# Recognizing a Mixed Helical Surface: A Minibinder Against an EthD Domain-Containing Protein

The target was the EthD domain-containing protein from *Shimazuella alba*, and the site lay largely on its helices. Such a surface poses a mixed chemical problem. An exposed aromatic ring and several aliphatic side chains invite nonpolar contact, but acidic, basic and amide groups stand close among them. A binder must cover the greasy parts without stranding the polar ones.

The binder was a 68-residue minibinder that met this surface with its second and third helices. The structures and the binding effects described here were all computed, not measured, and experiments might show something different.

Target sequence: MIKSVIIYKNVENSDAFKQFYLHEILPRVKNITGIIGINITNILQQIREDVIPSIRGVQFIIELYFESEQTMNEVAHTFECQELMTIMKNEAPGEVTSLLGRQNTYTNSRQKFLYAPRWDNE

Starting design: MKSDEDLTEEELEEILSKFESKYREAMEAGDLQAGMAILAYYAQRYSNPEIRKLGRELLKEARKARAQ

The predicted pose of the binder on its target:
């Protein structure tokens, strides 16, 4: 599974960001074929106070999920996805950056996870 | 090269000029898809506040044009 990770830091008004997510991001994601999921993480606290200066002030992390890198590339050329990405990068409060990642999840056979993770190791 | 945070005034002006020129060319041709692709490209490529500001302004125009 491939994911786009969008990181927001130094967001002056977190309530305004939550409204931006609910009204501008989430509805558009739901209408884009090829995005198979979205998550938002609200950072509660930084557990280690001075580990990496560049992550200071990170408040929200949005993750968009794609079945494959090919699917993500195809979706990225659609009008709707290009509009969403422009909105997420240019209309968001605060500083924004993004990362591309491959998600691999291990299942503990003795415990149930909230997700049904899988990956292929070669 | 970290071109985004350390742009000189001259480099920034060149990027802004090229950005708007490419967008205007697409929109004058009536190619809304190409116009949106240009907006997305600059939004992904740069985090500079002036480039973001231009992107927001042009996005408002693109949305208005689509609604027409």

## The site and the starting design

On the target, F79, M85 and I87 supplied nonpolar surface, Q82, T86 and N90 were polar, E80, E83 and E91 were acidic, and R28 and K89 were basic. In the binder, helix 2 lay over the stretch from H77 to K89, while helix 3 ran from the K89–G94 backbone past I87 toward F79 and E80.

Each trial altered the current lead, which was replaced only when a variant outperformed it in silico.

## The K89–G94 backbone and the helix 2 face

Trial 1 was R52Y. Binder R52, on helix 3, used its side chain to hydrogen-bond to the backbone of target K89, A92 and G94, and it also lay against N90. Predicted affinity fell, and the starting design remained the current lead. The model gave no dependable placement for Y52, so its contacts could not be read. A plausible reason is that tyrosine, with one hydroxyl on a bulky ring, could not replace arginine's several hydrogen-bonding groups.

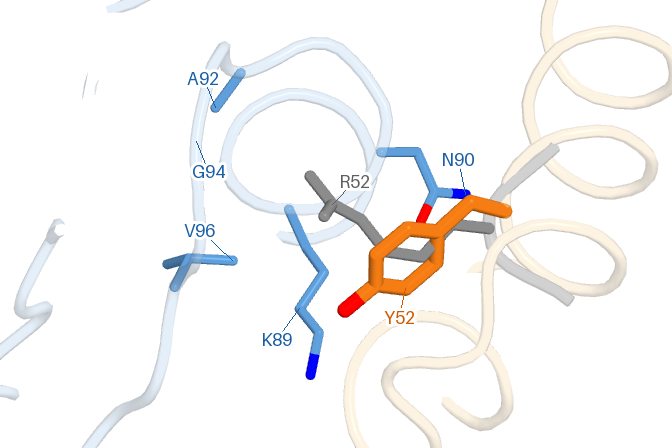
R52Y in close-up, with the old side chain in gray, the new one in orange and target residues K89, N90, A92, G94 and V96 in blue. Only one of the repeated predictions is pictured each time, with dashes for its possible hydrogen bonds; a bond that most other predictions lack is treated as absent in the text.

Trial 2 combined M36E + A40V + R52E. On helix 2, M36 touched target F79, Q82 and E83, while A40 rested on Q82 and its backbone hydrogen-bonded to T86. R52 held the same backbone groups as before. The variant underperformed by a wide margin in silico, and the lead stayed in place. The binder's position was too uncertain for any new contacts to be described. E36 would have brought a negative charge toward E83, a likely cost, but the trial could not divide the loss among its replacements.

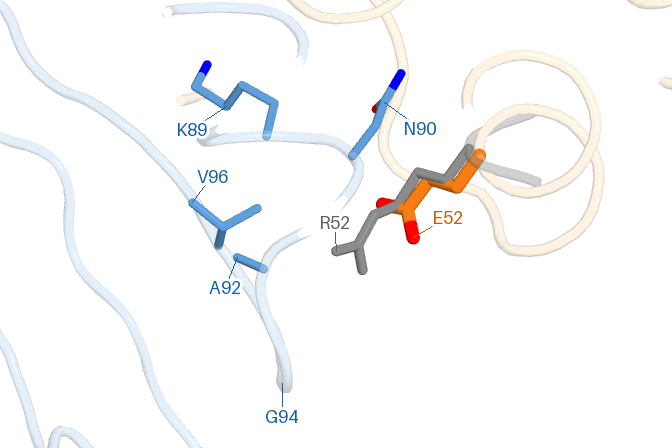
R52E laid onto the earlier design's pose, near target residues K89, N90, A92, G94 and V96.

Trial 3 joined Q33I + M36Y + R52I + R63K. The side chain of Q33 hydrogen-bonded to the H77 backbone and to Q82, and it also touched F79. M36 and R52 had the roles already described. R63, on helix 3, formed salt bridges with E83 and E91 and lay along I87, although it also sat near the like charge of R28. Predicted affinity dropped steeply, and the variant was set aside. No reliable interface emerged. Isoleucine at 33 and 52 could not hydrogen-bond through its side chain, which may have contributed, but the individual effects remained tangled.

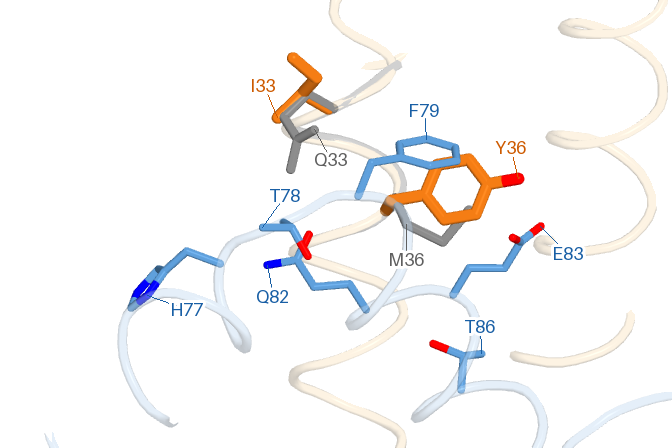
M36Y and Q33I laid onto the earlier design's pose, near target residues H77, T78, F79, Q82, E83 and T86.

Trial 4 was A43E alone. A43 was a small helix 2 residue resting against target T86 and K89. The replacement made predicted affinity fall heavily, and the lead was unchanged. The model could not settle on a pose for E43. Although glutamate might have been expected to suit the positive charge of K89, the likely difficulty was its size: a longer, charged side chain had replaced a single methyl group at a close contact.

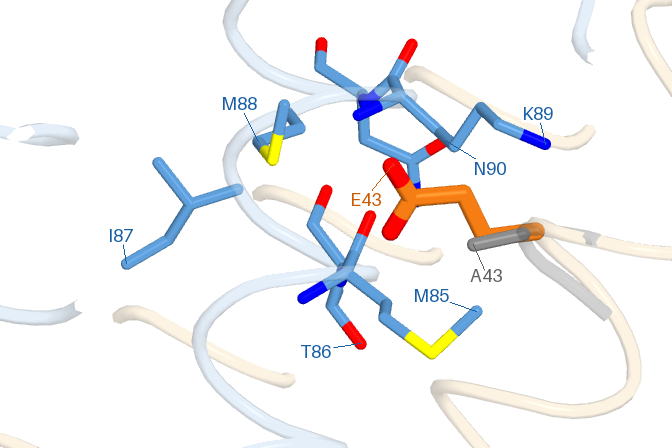
A43E laid onto the earlier design's pose, near target residues M85, T86, I87, M88, K89 and N90.

Trial 5 was A40K, one helical turn before position 43. A40 contacted Q82 through its small side chain and T86 through a backbone hydrogen bond. Here too the variant fell far behind the lead in silico and was not carried forward. Its contacts could not be assigned with confidence. The likely problem was the charge that lysine brought to a spot where the lead had a small nonpolar side chain.

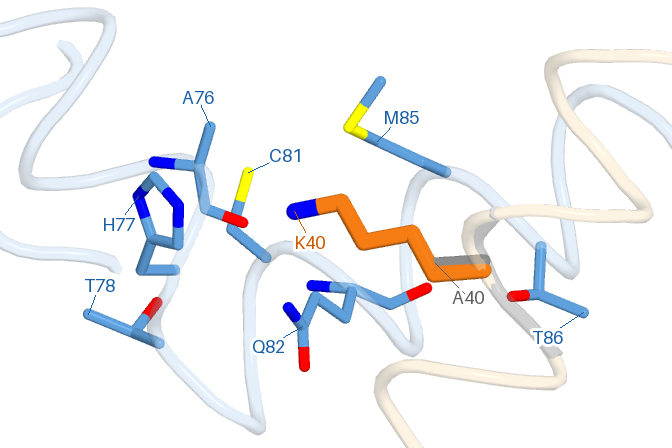
A40K laid onto the earlier design's pose, near target residues A76, H77, T78, C81, Q82, M85 and T86.

## The F79 patch and the acidic edge

Trial 6 was A62L on helix 3. A62 had made no lasting contact with the target. The replacement outperformed the lead in silico, and A62L was carried forward. L62 now lay against F79. Elsewhere, R63 lost its contact with I87 and its salt bridge with E91, though it kept the one with E83. The probable gain was nonpolar surface placed against an aromatic ring, enough in the model to outweigh those losses.

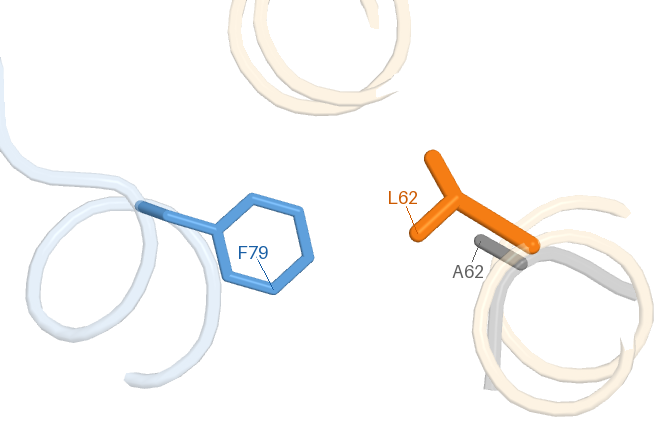
A62L in close-up beside target residue F79.

Trial 7 brought together A37Y + L39N + Q44I + R63Q. The backbone of A37 hydrogen-bonded to Q82, L39 only grazed T86, and Q44 rested on M85. R63 still paired with E83 while lying near R28. Predicted affinity fell by a large amount, leaving the A62L design in the lead. The modelled interface was too uncertain to interpret. Neutral Q63 could not have kept the salt bridge with E83, which may have mattered, but three other replacements were made alongside it.

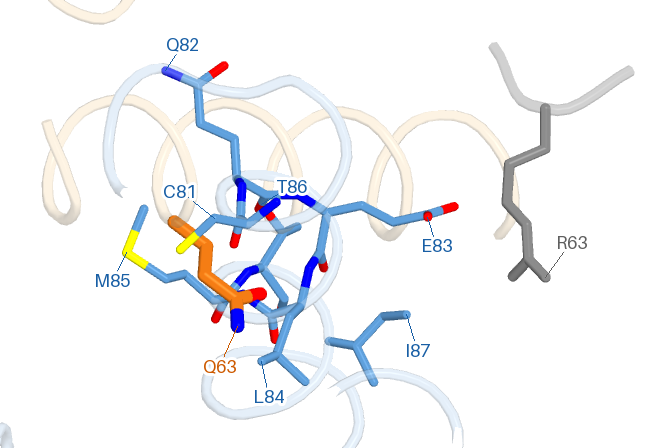
R63Q laid onto the earlier design's pose, near target residues C81, Q82, E83, L84, M85, T86 and I87.

Trial 8 tested A40E + A43S + R56A + R66Y. A40 and A43 lay along the helix 2 contact with Q82 and T86. On helix 3, the side chain of R56 hydrogen-bonded to the N90 backbone and contacted N90 and E91, while R66 lay on F79 and formed a salt bridge with E80. The combination did far worse than the lead in silico and was dropped. No trustworthy set of new contacts was available. A56 had no side-chain group to replace the hydrogen bond from R56, one possible cause among several.

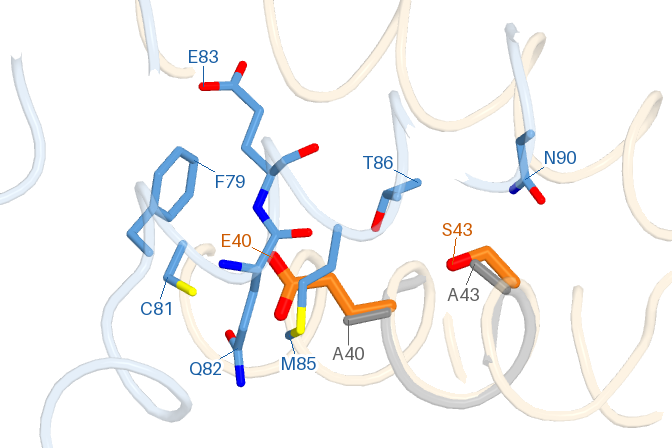
A40E and A43S laid onto the earlier design's pose, near target residues F79, C81, Q82, E83, M85, T86 and N90.

Trial 9 was A43Y + Q44K + R66L. In the current lead, A43 touched T86, Q44 touched M85, and R66 combined its contact with F79 and its salt bridge with E80. Predicted affinity declined sharply, so none of these replacements was kept. The pose was again unresolved. Y43 would have put a large ring where a methyl group had fitted, a likely strain, though the other two changes could also have contributed.

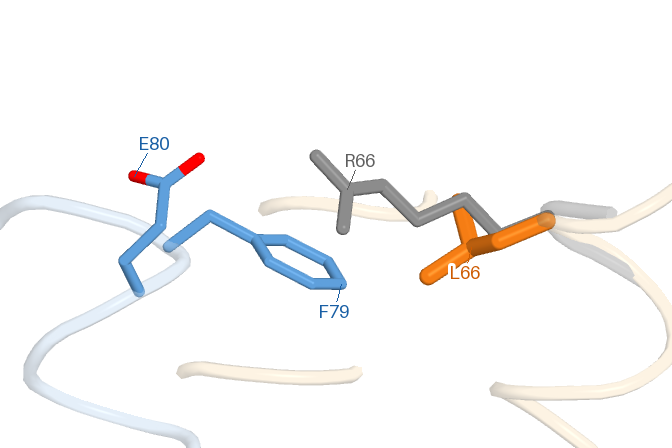
R66L laid onto the earlier design's pose, near target residues F79 and E80.

Trial 10 was Q33N. In the current lead, the side chain of Q33 hydrogen-bonded to the H77 backbone. The variant underperformed in silico, and glutamine was retained. N33 lost that hydrogen bond and made only fleeting contact with F79 and Q82. Asparagine carries the same amide on a side chain one carbon shorter, so reduced reach was the probable reason.

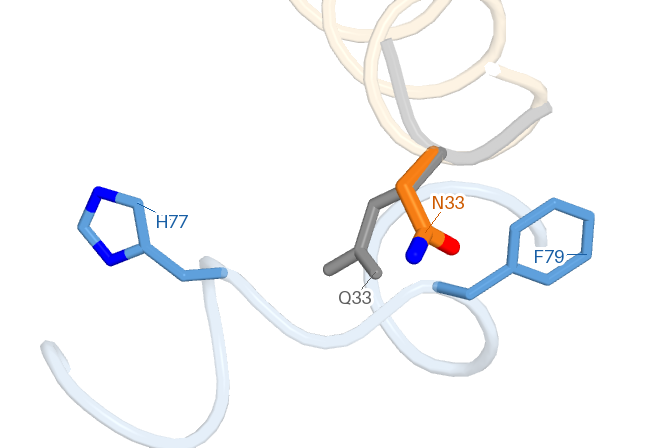
Q33N in close-up beside target residues H77 and F79.

## Around K89, M85 and I87

Trial 11 returned to position 52 with R52Q. The arginine still hydrogen-bonded to the backbone of K89, A92 and G94 and touched N90. Predicted affinity rose, and R52Q joined the lead. Q52 kept the hydrogen bond to the K89 backbone and the contact with N90, but gave up the bonds to A92 and G94. Meanwhile, A43 and Y46 gained backbone hydrogen bonds to K89, and A43 also came to rest against it. These new contacts around K89 may have more than repaid the lost ones.

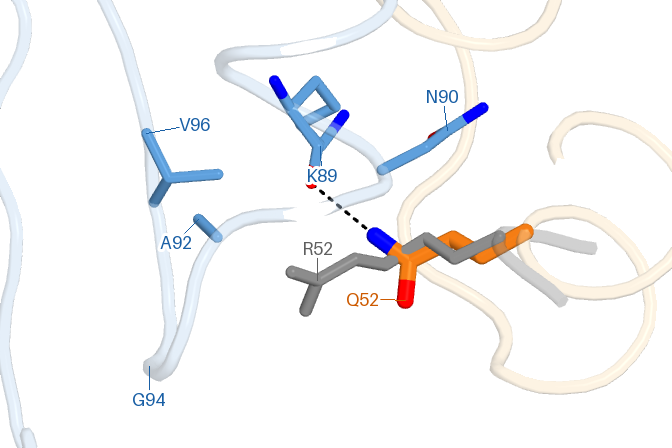
R52Q in close-up beside target residues K89, N90, A92, G94 and V96.

Trial 12 combined A40F + R45E + R66K. A40 had its contact with Q82 and its backbone hydrogen bond to T86, R45 had no lasting contact with the target, and R66 met F79 and E80. The variant outperformed the lead in silico, and all three replacements were carried forward. F40 lay against Q82 and M85, without the T86 hydrogen bond. E45 remained clear of the target, while K66 kept F79 but not the salt bridge with E80. L59 gained a contact with I87, and S47 lost a hydrogen bond to K89. The nonpolar ring of F40 suited M85 and may have helped, but its share was not isolated.

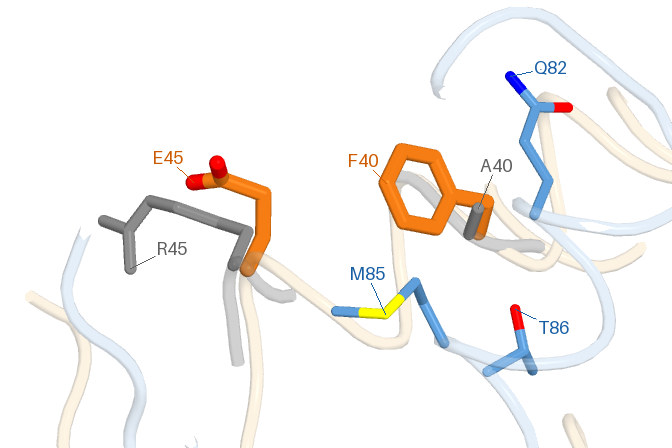
A40F and R45E in close-up near target residues Q82, M85 and T86.

Trial 13 was L59I. L59, on helix 3, lay against I87. Predicted affinity fell, and leucine stayed. I59 touched T86 instead of I87, while Q33 gained contact with F79. Both side chains are nonpolar and equal in carbon count, so the likely difference was shape: the branching of isoleucine appeared to cost the match with I87.

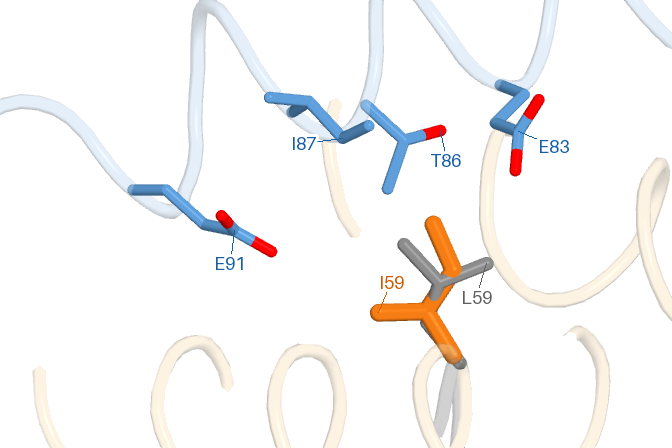
L59I in close-up beside target residues E83, T86, I87 and E91.

Trial 14 joined F40H + Y46W + L59H + L62I. F40 covered Q82 and M85, the backbone of Y46 hydrogen-bonded to K89, L59 touched I87, and L62 touched F79. Predicted affinity fell far below that of the lead, which remained unchanged. The model offered no firm placement for the new side chains. Histidine is more polar than phenylalanine or leucine and probably suited M85 and I87 less well, but the combined test could not assign the loss.

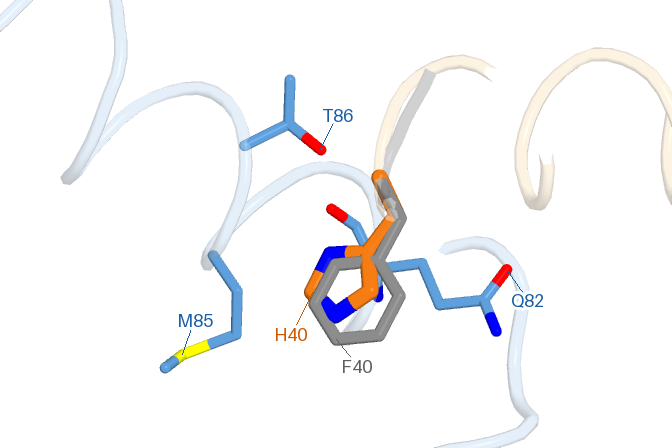
F40H laid onto the earlier design's pose, near target residues Q82, M85 and T86.

## From the M85–K89 contact to the outer face

Trial 15 was A34G + A37H + Q44M + Q52K. A34 had no steady contact, the backbone of A37 hydrogen-bonded to Q82, and Q44 only brushed K89. Q52 bonded to the K89 backbone and touched N90. The combination outperformed the lead in silico and took its place. M44 now lay on M85 and K89, and K52 kept N90 but lost the hydrogen bond to K89. H37 was left with a marginal contact to Q82, G34 made none, and A43 no longer rested on the K89 side chain. Nonpolar M44 against M85 was a plausible source of the gain, though not a proven one.

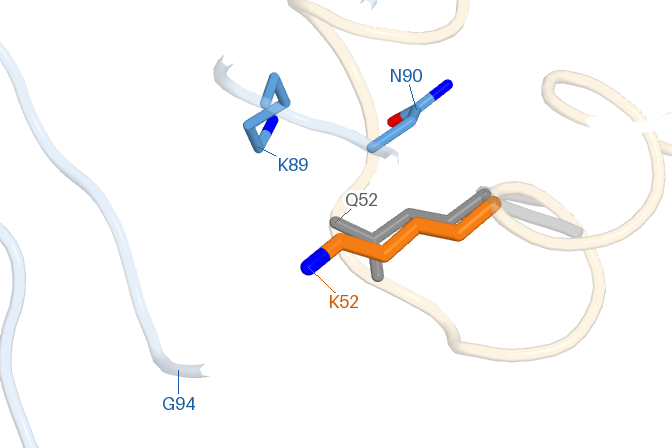
Q52K in close-up beside target residues K89, N90 and G94.

Trial 16 was K66R, restoring the arginine of the starting design. K66 lay against F79. Predicted affinity was essentially unchanged, so lysine was kept. R66 held F79 and regained the salt bridge with E80. Lysine already supplied a positive charge and the F79 contact, which may be why the added pairing brought no visible benefit.

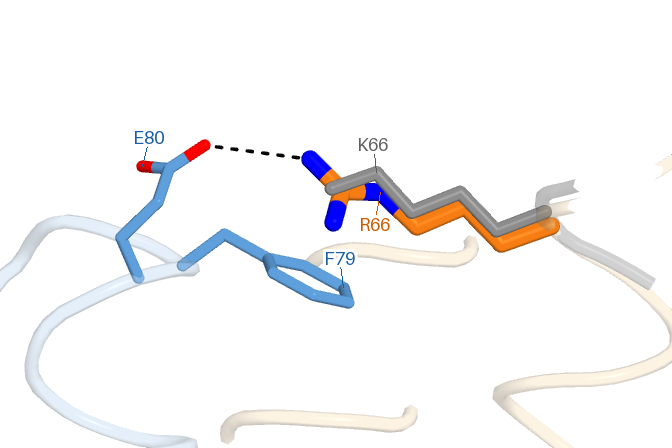
K66R in close-up beside target residues F79 and E80.

Trial 17 was E50R, a reversal of charge at the start of helix 3. E50 had no steady contact with the target. The variant matched the lead in silico, and glutamate stayed. R50 made no steady contact either, which fits the absence of any clear effect.

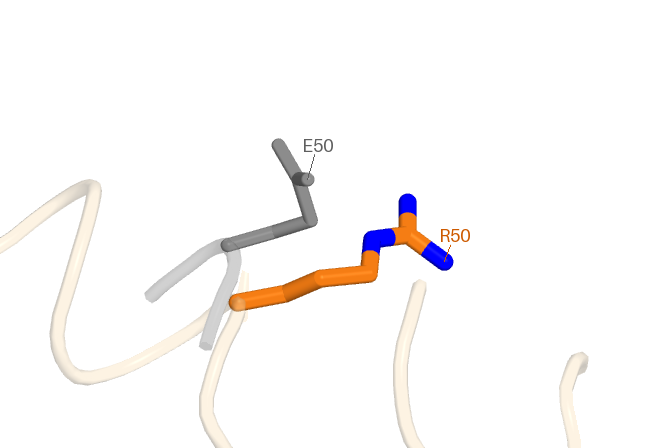
E50R in close-up, with no target residue near enough to be drawn.

The best design overall was therefore the lead set in trial 15, whose predicted affinity was far above that of the starting design. It carried A34G + A37H + A40F + Q44M + R45E + R52K + A62L + R66K.

Final design: MKSDEDLTEEELEEILSKFESKYREAMEAGDLQGGMHILFYYAMEYSNPEIKKLGRELLKELRKAKAQ

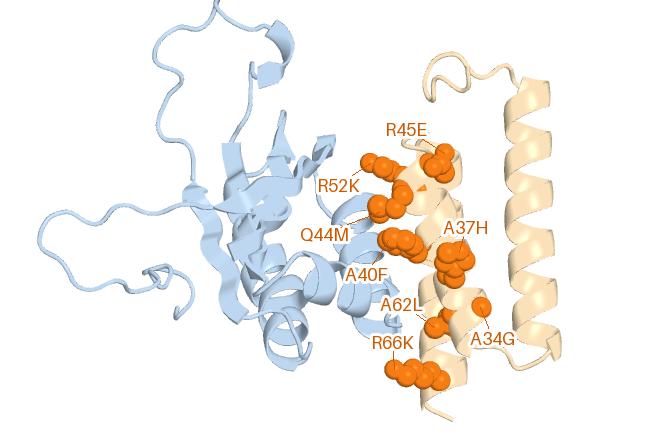
The whole final complex, with the target in pale blue, the binder in pale orange and the side chains that differ from the start as orange spheres.

## What this target wants from a binder

The predictions favored nonpolar side chains over the target's greasy patches. Leucine at 62, facing F79, had the clearest support because it was tested alone. Leucine at 59 suited I87 better than isoleucine did. Phenylalanine at 40 and methionine at 44 matched M85 and belonged to successful combinations, but neither was isolated. Lysine at 40, tested alone, was strongly disfavored.

Position 43 favored a small residue. Glutamate alone was costly there, and serine and tyrosine appeared only in combinations that failed in the model. Position 33 favored glutamine, long enough to reach the H77 backbone. Position 52 favored a flexible polar side chain near N90: glutamine outperformed arginine directly, lysine succeeded within a combination, and tyrosine alone did worse.

Along the acidic edge, arginine at 63 paired with E83, and arginine at 56 held the N90 backbone. Their replacements appeared only in losing combinations, so keeping them is prudent rather than proven. Position 66 accepted lysine or arginine about equally, while its uncharged replacements were tested only in mixed company.

What the predictions advise against, then, is charge at position 40, bulk at 43, a shortened amide at 33 and a reshaped aliphatic side chain at 59. Position 50, away from the contact, offered little to gain in either direction.